The target was a DUF5666 domain-containing protein from Deinococcus, possibly a single domain of it. Its binding site was a surface of beta strands and adjoining loops, addressed by two helices of an 81-residue minibinder. All structures and binding effects described here were computed, and none was measured.

Target sequence: MLCAALLALSPVAQASTPQPITLKLLREGVLLSGTLKLSRSDELLGVWSSAGRARLMRCEPRCKVVSSLPVPGTLTVGPDARARVVLGGTFKVGQRVGLVFRLKNSQILSVQAVVTR

Starting binder: QELSHDELVNKLIAENYGEIEAIMNKLVNSGTAEGQAKLFKFMELLDELYDYLEANRDKLTSEETRATFAEYLEKLRALVA

Predicted complex (target, then binder):
């Protein structure tokens, strides 16, 4: 009975975590979906894969290709987000794709992402 | 029917995807300052290649374009040699 107070005071499980980055399949490429979380605010300058550089877009509401995307601690991308990242090429559902993120003020960040429907 | 220019670029890259990805993964996994510097060069070379392919959309099947593509592949290979 005495351990319940310690568990109640450690609410780590209640914290919202960012979704992992996945790749939503399109007709001629993939769309990044998820949240990029950084320890400090930064600026996303580009995303690369072995299939080339992704296009960065801001949609407000029309989408425009942009040279960078601000990351004020977090950046959410996806079909319903105001920021989109689109990588051209031929991909299959279940494929694992290496992505490298170039940030203005940080080292390169790399992730492995899975292609989904 | 002819492939669109985007489809032709995608096909050329798809033929070499595995090798380009292996190079990228080696650089990512090196964990050194030298590996980071080479990964920046990898990004620059890939950008140059894609800019070249875009600028030469009207002659993607030409011998000149294939030779230039092969030169970029050799530059990428040199990063992990």
């Amino acid at each position: 009975m005495l351990c319940a107070a310690l568990l109640a005071l450690s609410p780590v499980a209640q914290a919202s975590t960012p979704q992992p980055i996945t790749l939503k399949l399109l007709r001629e490429g993939v769309l990044l979906s998820g949240t990029l979380k950084l320890s400090r605010s930064d600026e996303l300058l580009g995303v690369w894969s072995s299939a080339g550089r992704a296009r960065l877009m801001r949609c407000e509401p029309r989408c425009k290709v942009v040279s960078s995307l601000p990351v004020p601690g977090t950046l959410t991308v996806g079909p319903d987000a105001r920021a989109r990242v689109v990588l051209g090429g031929t991909f299959k559902v279940g494929q694992r794709v290496g992505l490298v993120f170039r940030l203005k003020n940080s080292q390169i960040l790399s992730v492995q992402a899975v292609v989904t429907r | 029917q002819e492939l669109s220019h985007d489809e032709l670029v995608n096909k050329l890259i798809a033929e070499n995807y595995g090798e380009i990805e292996a190079i990228m993964n080696k650089l990512v996994n090196s964990g050194t300052a030298e590996g980071q510097a080479k990964l920046f060069k990898f990004m620059e070379l890939l950008d140059e290649l894609y800019d070249y392919l875009e600028a030469n959309r009207d002659k993607l099947t030409s011998e000149e374009t294939r030779a230039t593509f092969a030169e970029y592949l050799e530059k990428l290979r040199a990063l992990v040699a």

The target's strands contributed Trp48, Gly98, Val100, Arg102 and Ser110, and its loops supplied Ile108 and the stretch from Ser49 to Arg53. Each variant was built on the best design so far and compared with it.

The first swap, p.Met43Glu, changed a methionine in the binder's second helix that lay against the target's Trp48, Val100, Arg102 and Ile108. It was predicted to weaken binding. The variant could not be placed reliably on the target. Even with an arginine nearby, this largely hydrophobic patch probably made a carboxylate costly to bury.

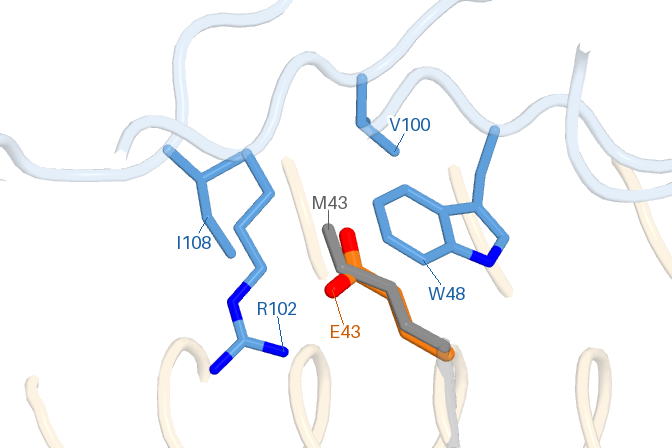
The p.Met43Glu swap with target Trp48, Val100, Arg102 and Ile108; in close-ups, old side chains are gray, new ones orange and target residues blue. The close-ups each come from a single predicted structure, whose polar contacts are dashed; the text counts only contacts that most of the models share.

Next, p.Asn10Thr, p.Ile20Asn and p.Val28Thr altered first-helix residues that touched the target's Gly89, Ser50 and Ser110, respectively. The prediction: essentially no change in binding. The new side chains only grazed the target. Binder Tyr17 lost its hydrogen bond to target Ser50, while binder Leu46 gained contact with that serine. The original contacts may have contributed little, or the changes may have offset one another. The starting design was kept.

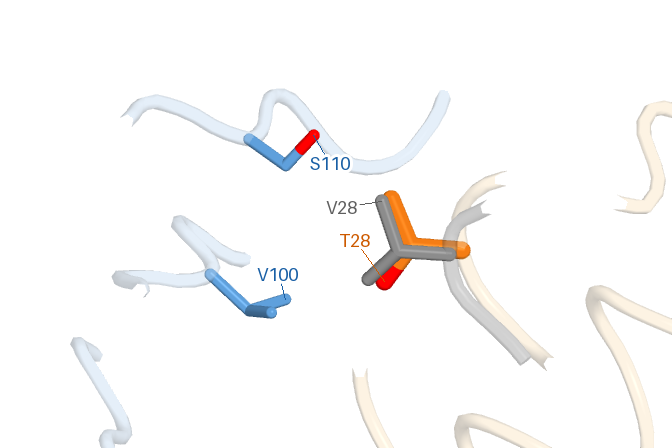
The p.Val28Thr swap with target Val100 and Ser110.

In the second helix, p.Asp47Gly removed an aspartate that rested on target Trp48, hydrogen-bonded to it and formed a salt bridge with target Arg53. This variant showed reduced predicted binding. Its position on the target became uncertain. Glycine has no side chain to make those interactions, and it also tends to destabilize helices.

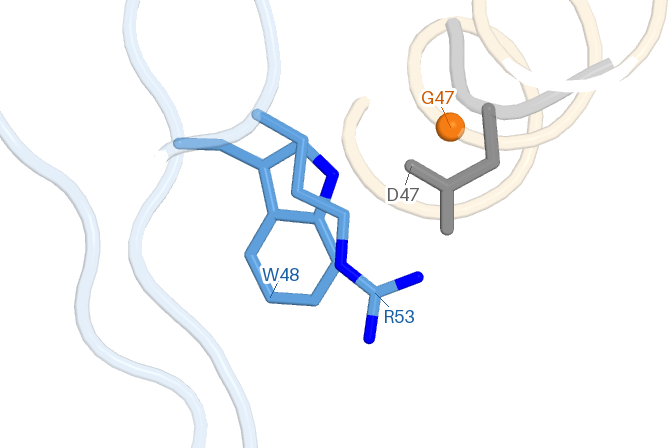
The p.Asp47Gly swap with target Trp48 and Arg53.

Another variant combined p.Met43Val, p.Leu46His and p.Asp47Tyr. All three original residues touched target Trp48, with Leu46 also reaching Gly52. The modelled effect was to weaken binding. No dependable arrangement of the complex emerged. Shortening the methionine and removing the aspartate's charge were both plausible causes, but this variant could not apportion the loss.

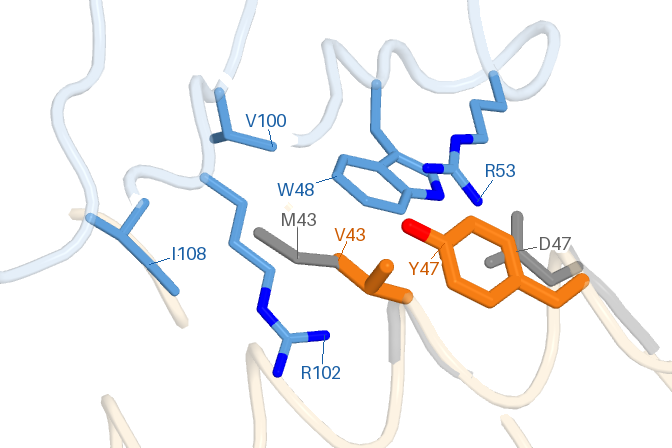
The p.Met43Val and p.Asp47Tyr swaps with target Trp48, Arg53, Val100, Arg102 and Ile108.

With p.Asp47Ser, a small hydroxyl side chain replaced the binder's partner for target Trp48 and Arg53. The swap weakened computed binding. The binding mode was again unresolved. Serine can form hydrogen bonds, but it is shorter and uncharged, which suggested that polarity alone was insufficient here.

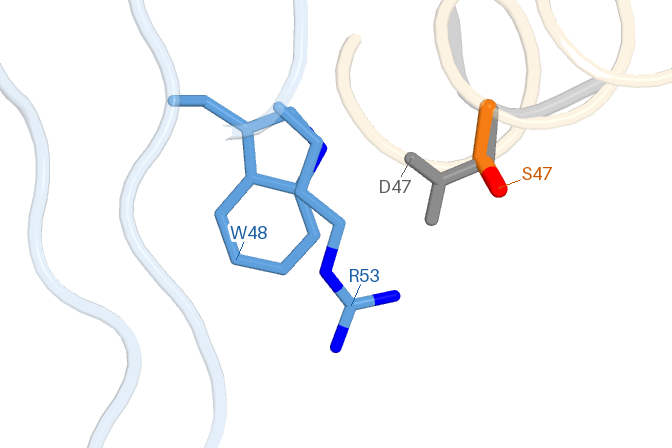
The p.Asp47Ser swap with target Trp48 and Arg53.

Then p.Asp47Tyr was tried alone, setting an aromatic ring where the aspartate had met target Trp48 and Arg53. The result: a worse predicted binder. It too lacked a trustworthy placement. Tyrosine can stack with tryptophan or arginine, but that apparently could not substitute for a compact, charged group.

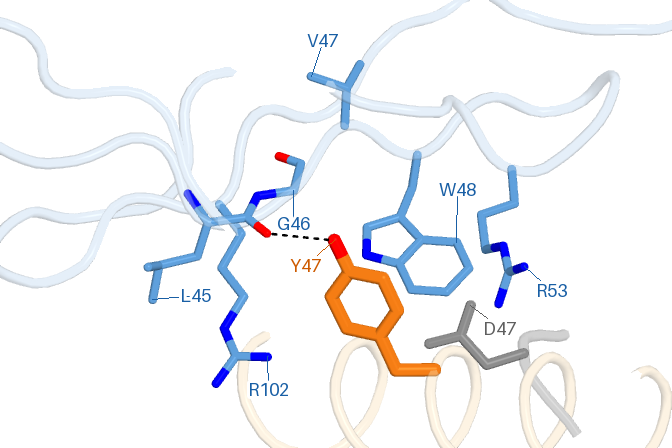
The p.Asp47Tyr swap with nearby target residues, including Trp48, Arg53 and Arg102.

In the first helix, p.Met24Arg replaced a methionine lying across the target's Ser49, Gly98 and Val100. The variant showed reduced binding in the model. It had no well-defined position on the target. Arginine is long and flexible like methionine, but its charged tip probably found no acidic partner on this uncharged surface.

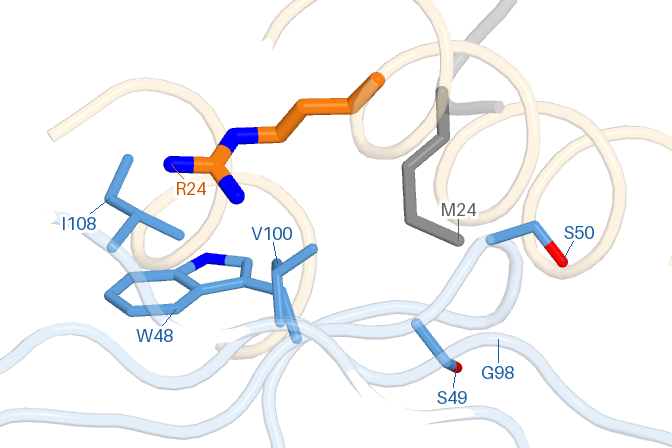
The p.Met24Arg swap with nearby target residues, including Ser49, Gly98 and Val100.

The swap p.Gln36Glu added a charge to a second-helix residue that only brushed target Ile108. Its predicted effect was to leave binding about as it was. The glutamate skimmed target Gln107 and Ile108, while binder Met43 and Leu46 lost contact with target Val100 and Trp48, respectively. At the rim of the interface, the charge could presumably stay in water. The starting design remained the best so far.

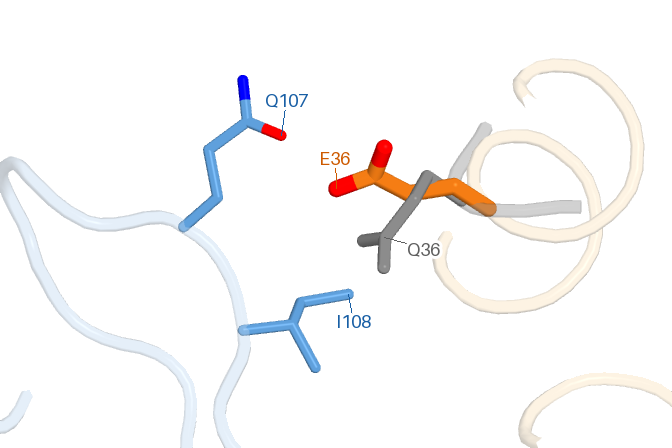
The p.Gln36Glu swap with target Gln107 and Ile108.

Back in the first helix, p.Tyr17Ser shrank a residue that hydrogen-bonded to target Ser50 and lay against both Ser50 and Ala51. It was predicted to strengthen binding greatly. The serine hardly reached the target, but new hydrogen bonds joined binder Asn10 to target Thr90 and binder Tyr50 to the backbone of target Ser50. Binder Glu21 and Met24 gave up their packing against target Ser50 and Ser49, respectively. Removing the bulky ring may have let the helices settle more favorably around the loop, so even a residue with good-looking contacts can be in the way. This became the best design so far.

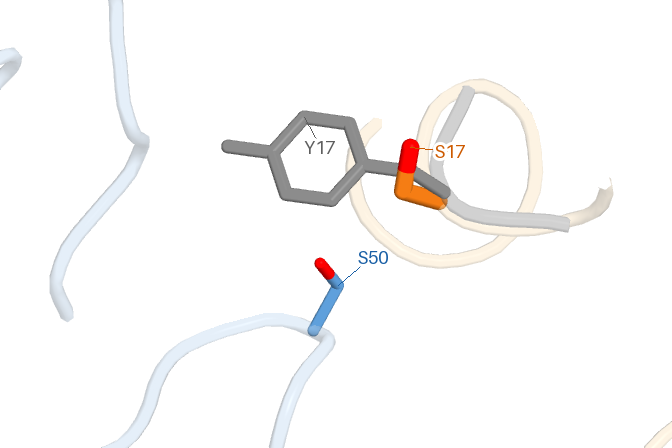
The p.Tyr17Ser swap with target Ser50.

On that background, p.Ile13Phe enlarged a first-helix residue resting on target Ala51. The computed outcome: a worse binder. Phenylalanine reached both Ala51 and Gly52, and binder Asp6 gained a salt bridge to target Arg55. However, binder Asn10, Glu21 and Tyr50 lost their hydrogen bonds to the target, and binder Glu7 came near the like-charged target Glu28. With these neighbors, the ring seemed to shift the binder at a net cost.

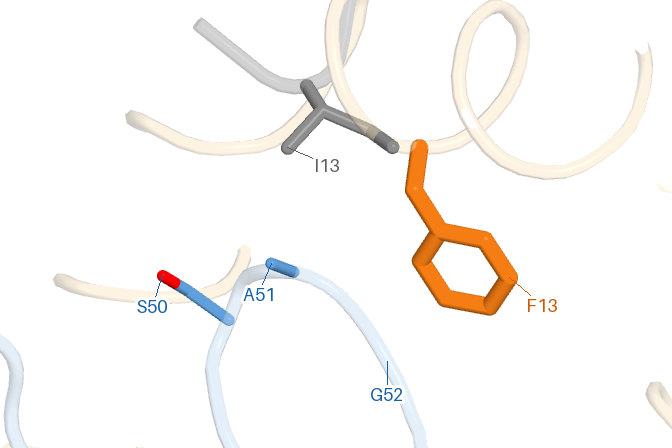
The p.Ile13Phe swap with target Ser50, Ala51 and Gly52.

The swap p.Glu21Pro changed a first-helix glutamate that hydrogen-bonded to the backbone of target Gly98. The variant showed sharply reduced predicted binding. No convincing complex was obtained. Proline could not make that bond and, lacking a backbone amide hydrogen, probably distorted the helix as well.

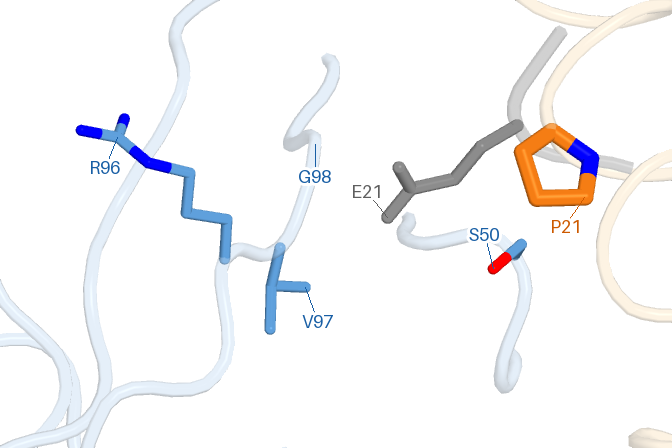
The p.Glu21Pro swap with target Ser50, Arg96, Val97 and Gly98.

With p.Asp47Glu, the binder residue paired with target Trp48 and Arg53 kept its charge and grew by one methylene group. The predicted effect was to weaken binding severely. The binder's placement became unreliable. Taken with the glycine, serine and tyrosine variants, this suggested that the site needed both a negative charge and aspartate's particular reach.

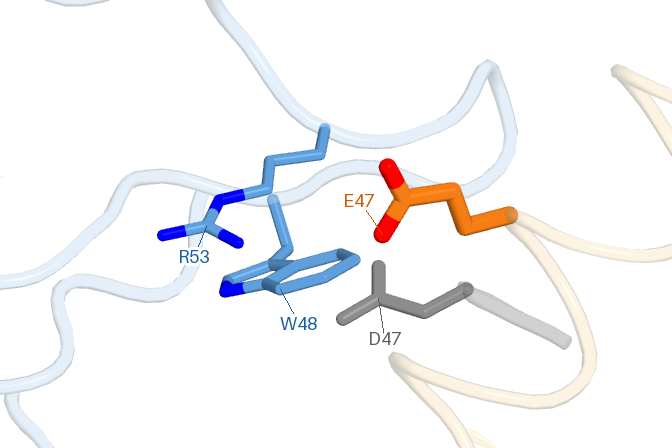
The p.Asp47Glu swap with target Trp48 and Arg53.

Next, p.Ile13Phe was combined with p.Leu46Gln and p.Tyr50Leu. Binder Ile13 had touched target Ala51, and Leu46 had touched Trp48. Binder Tyr50 had lain over target Ala51 and Gly52 while hydrogen-bonding to the Ser50 backbone. Together the swaps strengthened modelled binding.

Phe13 now covered target Ala51 and Gly52, and Leu50 leaned on Arg53. Gln46 touched Trp48 and Gly52 and hydrogen-bonded to the backbone of Ser49 and Arg53, as an amide can and a leucine side chain cannot. Binder Glu21 gained a hydrogen bond to target Ser50 and Met24 regained contact with Ser49, though Asn10 lost its bond to Thr90. Since p.Ile13Phe alone had been unfavorable, the gain apparently required at least one of its companions. Perhaps removing the tyrosine made room for the phenylalanine, but no variant isolated either companion. All three swaps were carried forward.

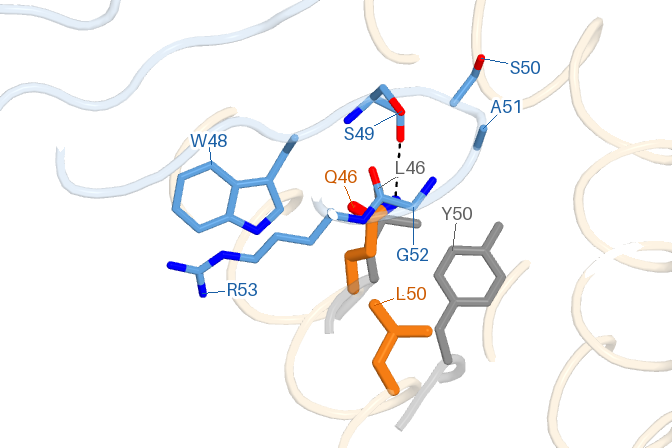
The p.Leu46Gln and p.Tyr50Leu swaps with the target stretch from Trp48 to Arg53.

The swap p.Ser17Thr added a methyl group to a binder residue in faint contact with target Ser50. The prediction: no appreciable change in binding. Threonine sat more closely against Ser50, without evident benefit. The position seemed to accept either small side chain, and serine was retained.

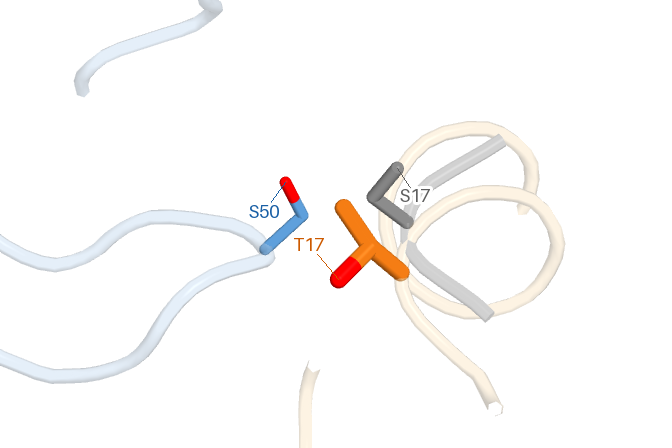
The p.Ser17Thr swap with target Ser50.

With p.Met43Ala, the binder lost most of the side chain spanning target Trp48, Val100, Arg102 and Ile108. This variant showed reduced computed binding. Alanine kept contact with Trp48, including a backbone hydrogen bond, but could not reach the other three. New contacts, including those from binder Gln36 to target Gln107 and Ile108, did not compensate. Together with the earlier swaps here, this pointed to a need for both length and nonpolar character.

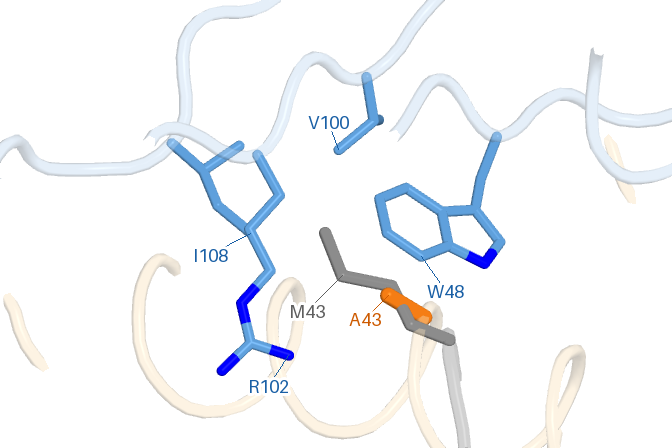
The p.Met43Ala swap with target Trp48, Val100, Arg102 and Ile108.

In the second helix, p.Phe40Tyr added a hydroxyl to a ring lying against target Arg102 and Ile108. Its predicted effect was to strengthen binding. Tyrosine kept the same partners, and binder Met24 gained contact with target Ser50. The hydroxyl may have suited the polar surroundings of the arginine, but no new hydrogen bond appeared, and the contacts did not clearly explain the gain. The swap was kept.

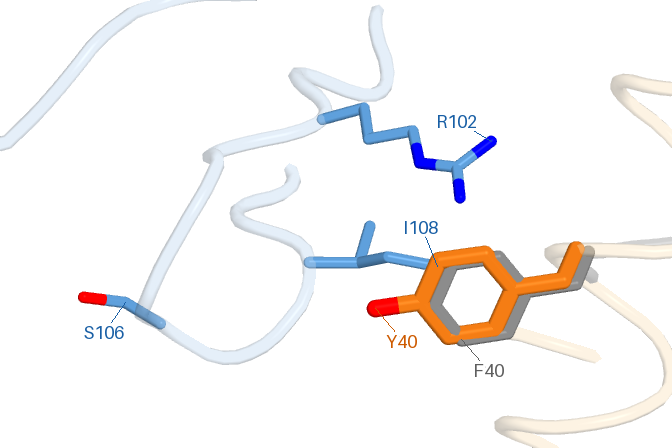
The p.Phe40Tyr swap with target Arg102, Ser106 and Ile108.

The best design overall thus carried p.Ile13Phe, p.Tyr17Ser, p.Phe40Tyr, p.Leu46Gln and p.Tyr50Leu. It was predicted to bind far better than the starting design, with a confidently modelled interface.

Final binder: QELSHDELVNKLFAENSGEIEAIMNKLVNSGTAEGQAKLYKFMELQDELLDYLEANRDKLTSEETRATFAEYLEKLRALVA

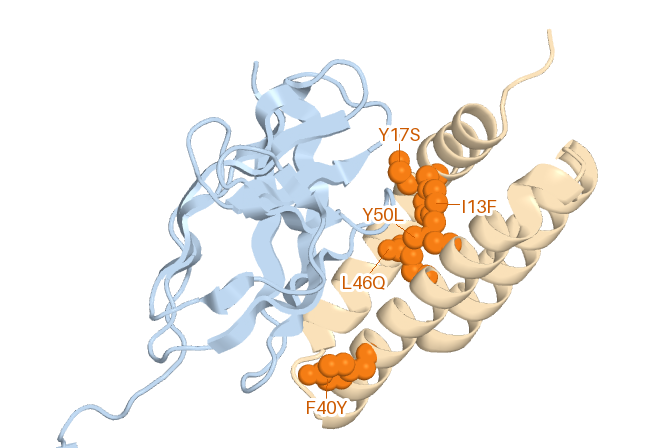
The whole final complex, with the target pale blue, the binder pale orange and side chains that differ from the start as orange spheres.

For this target, the predictions favored a binder anchored by Asp47 against target Trp48 and Arg53, with long, nonpolar methionines at 43 and 24 sharing target Val100. They favored tyrosine at binder position 40 beside target Arg102 and Ile108, and keeping Glu21 as a hydrogen-bonding partner for target Ser50 and Gly98. Around the target's Ser49 to Arg53 loop, they preferred a small residue at binder position 17, with Phe13, Gln46 and Leu50 taken as a set. Binder positions 10, 20, 28 and 36 appeared more forgiving. The changes they disfavored were charges in place of either methionine, a shortened side chain at 43, proline at 21, a bulky tyrosine at 17, Phe13 without its companions, and every replacement tried for Asp47, even glutamate.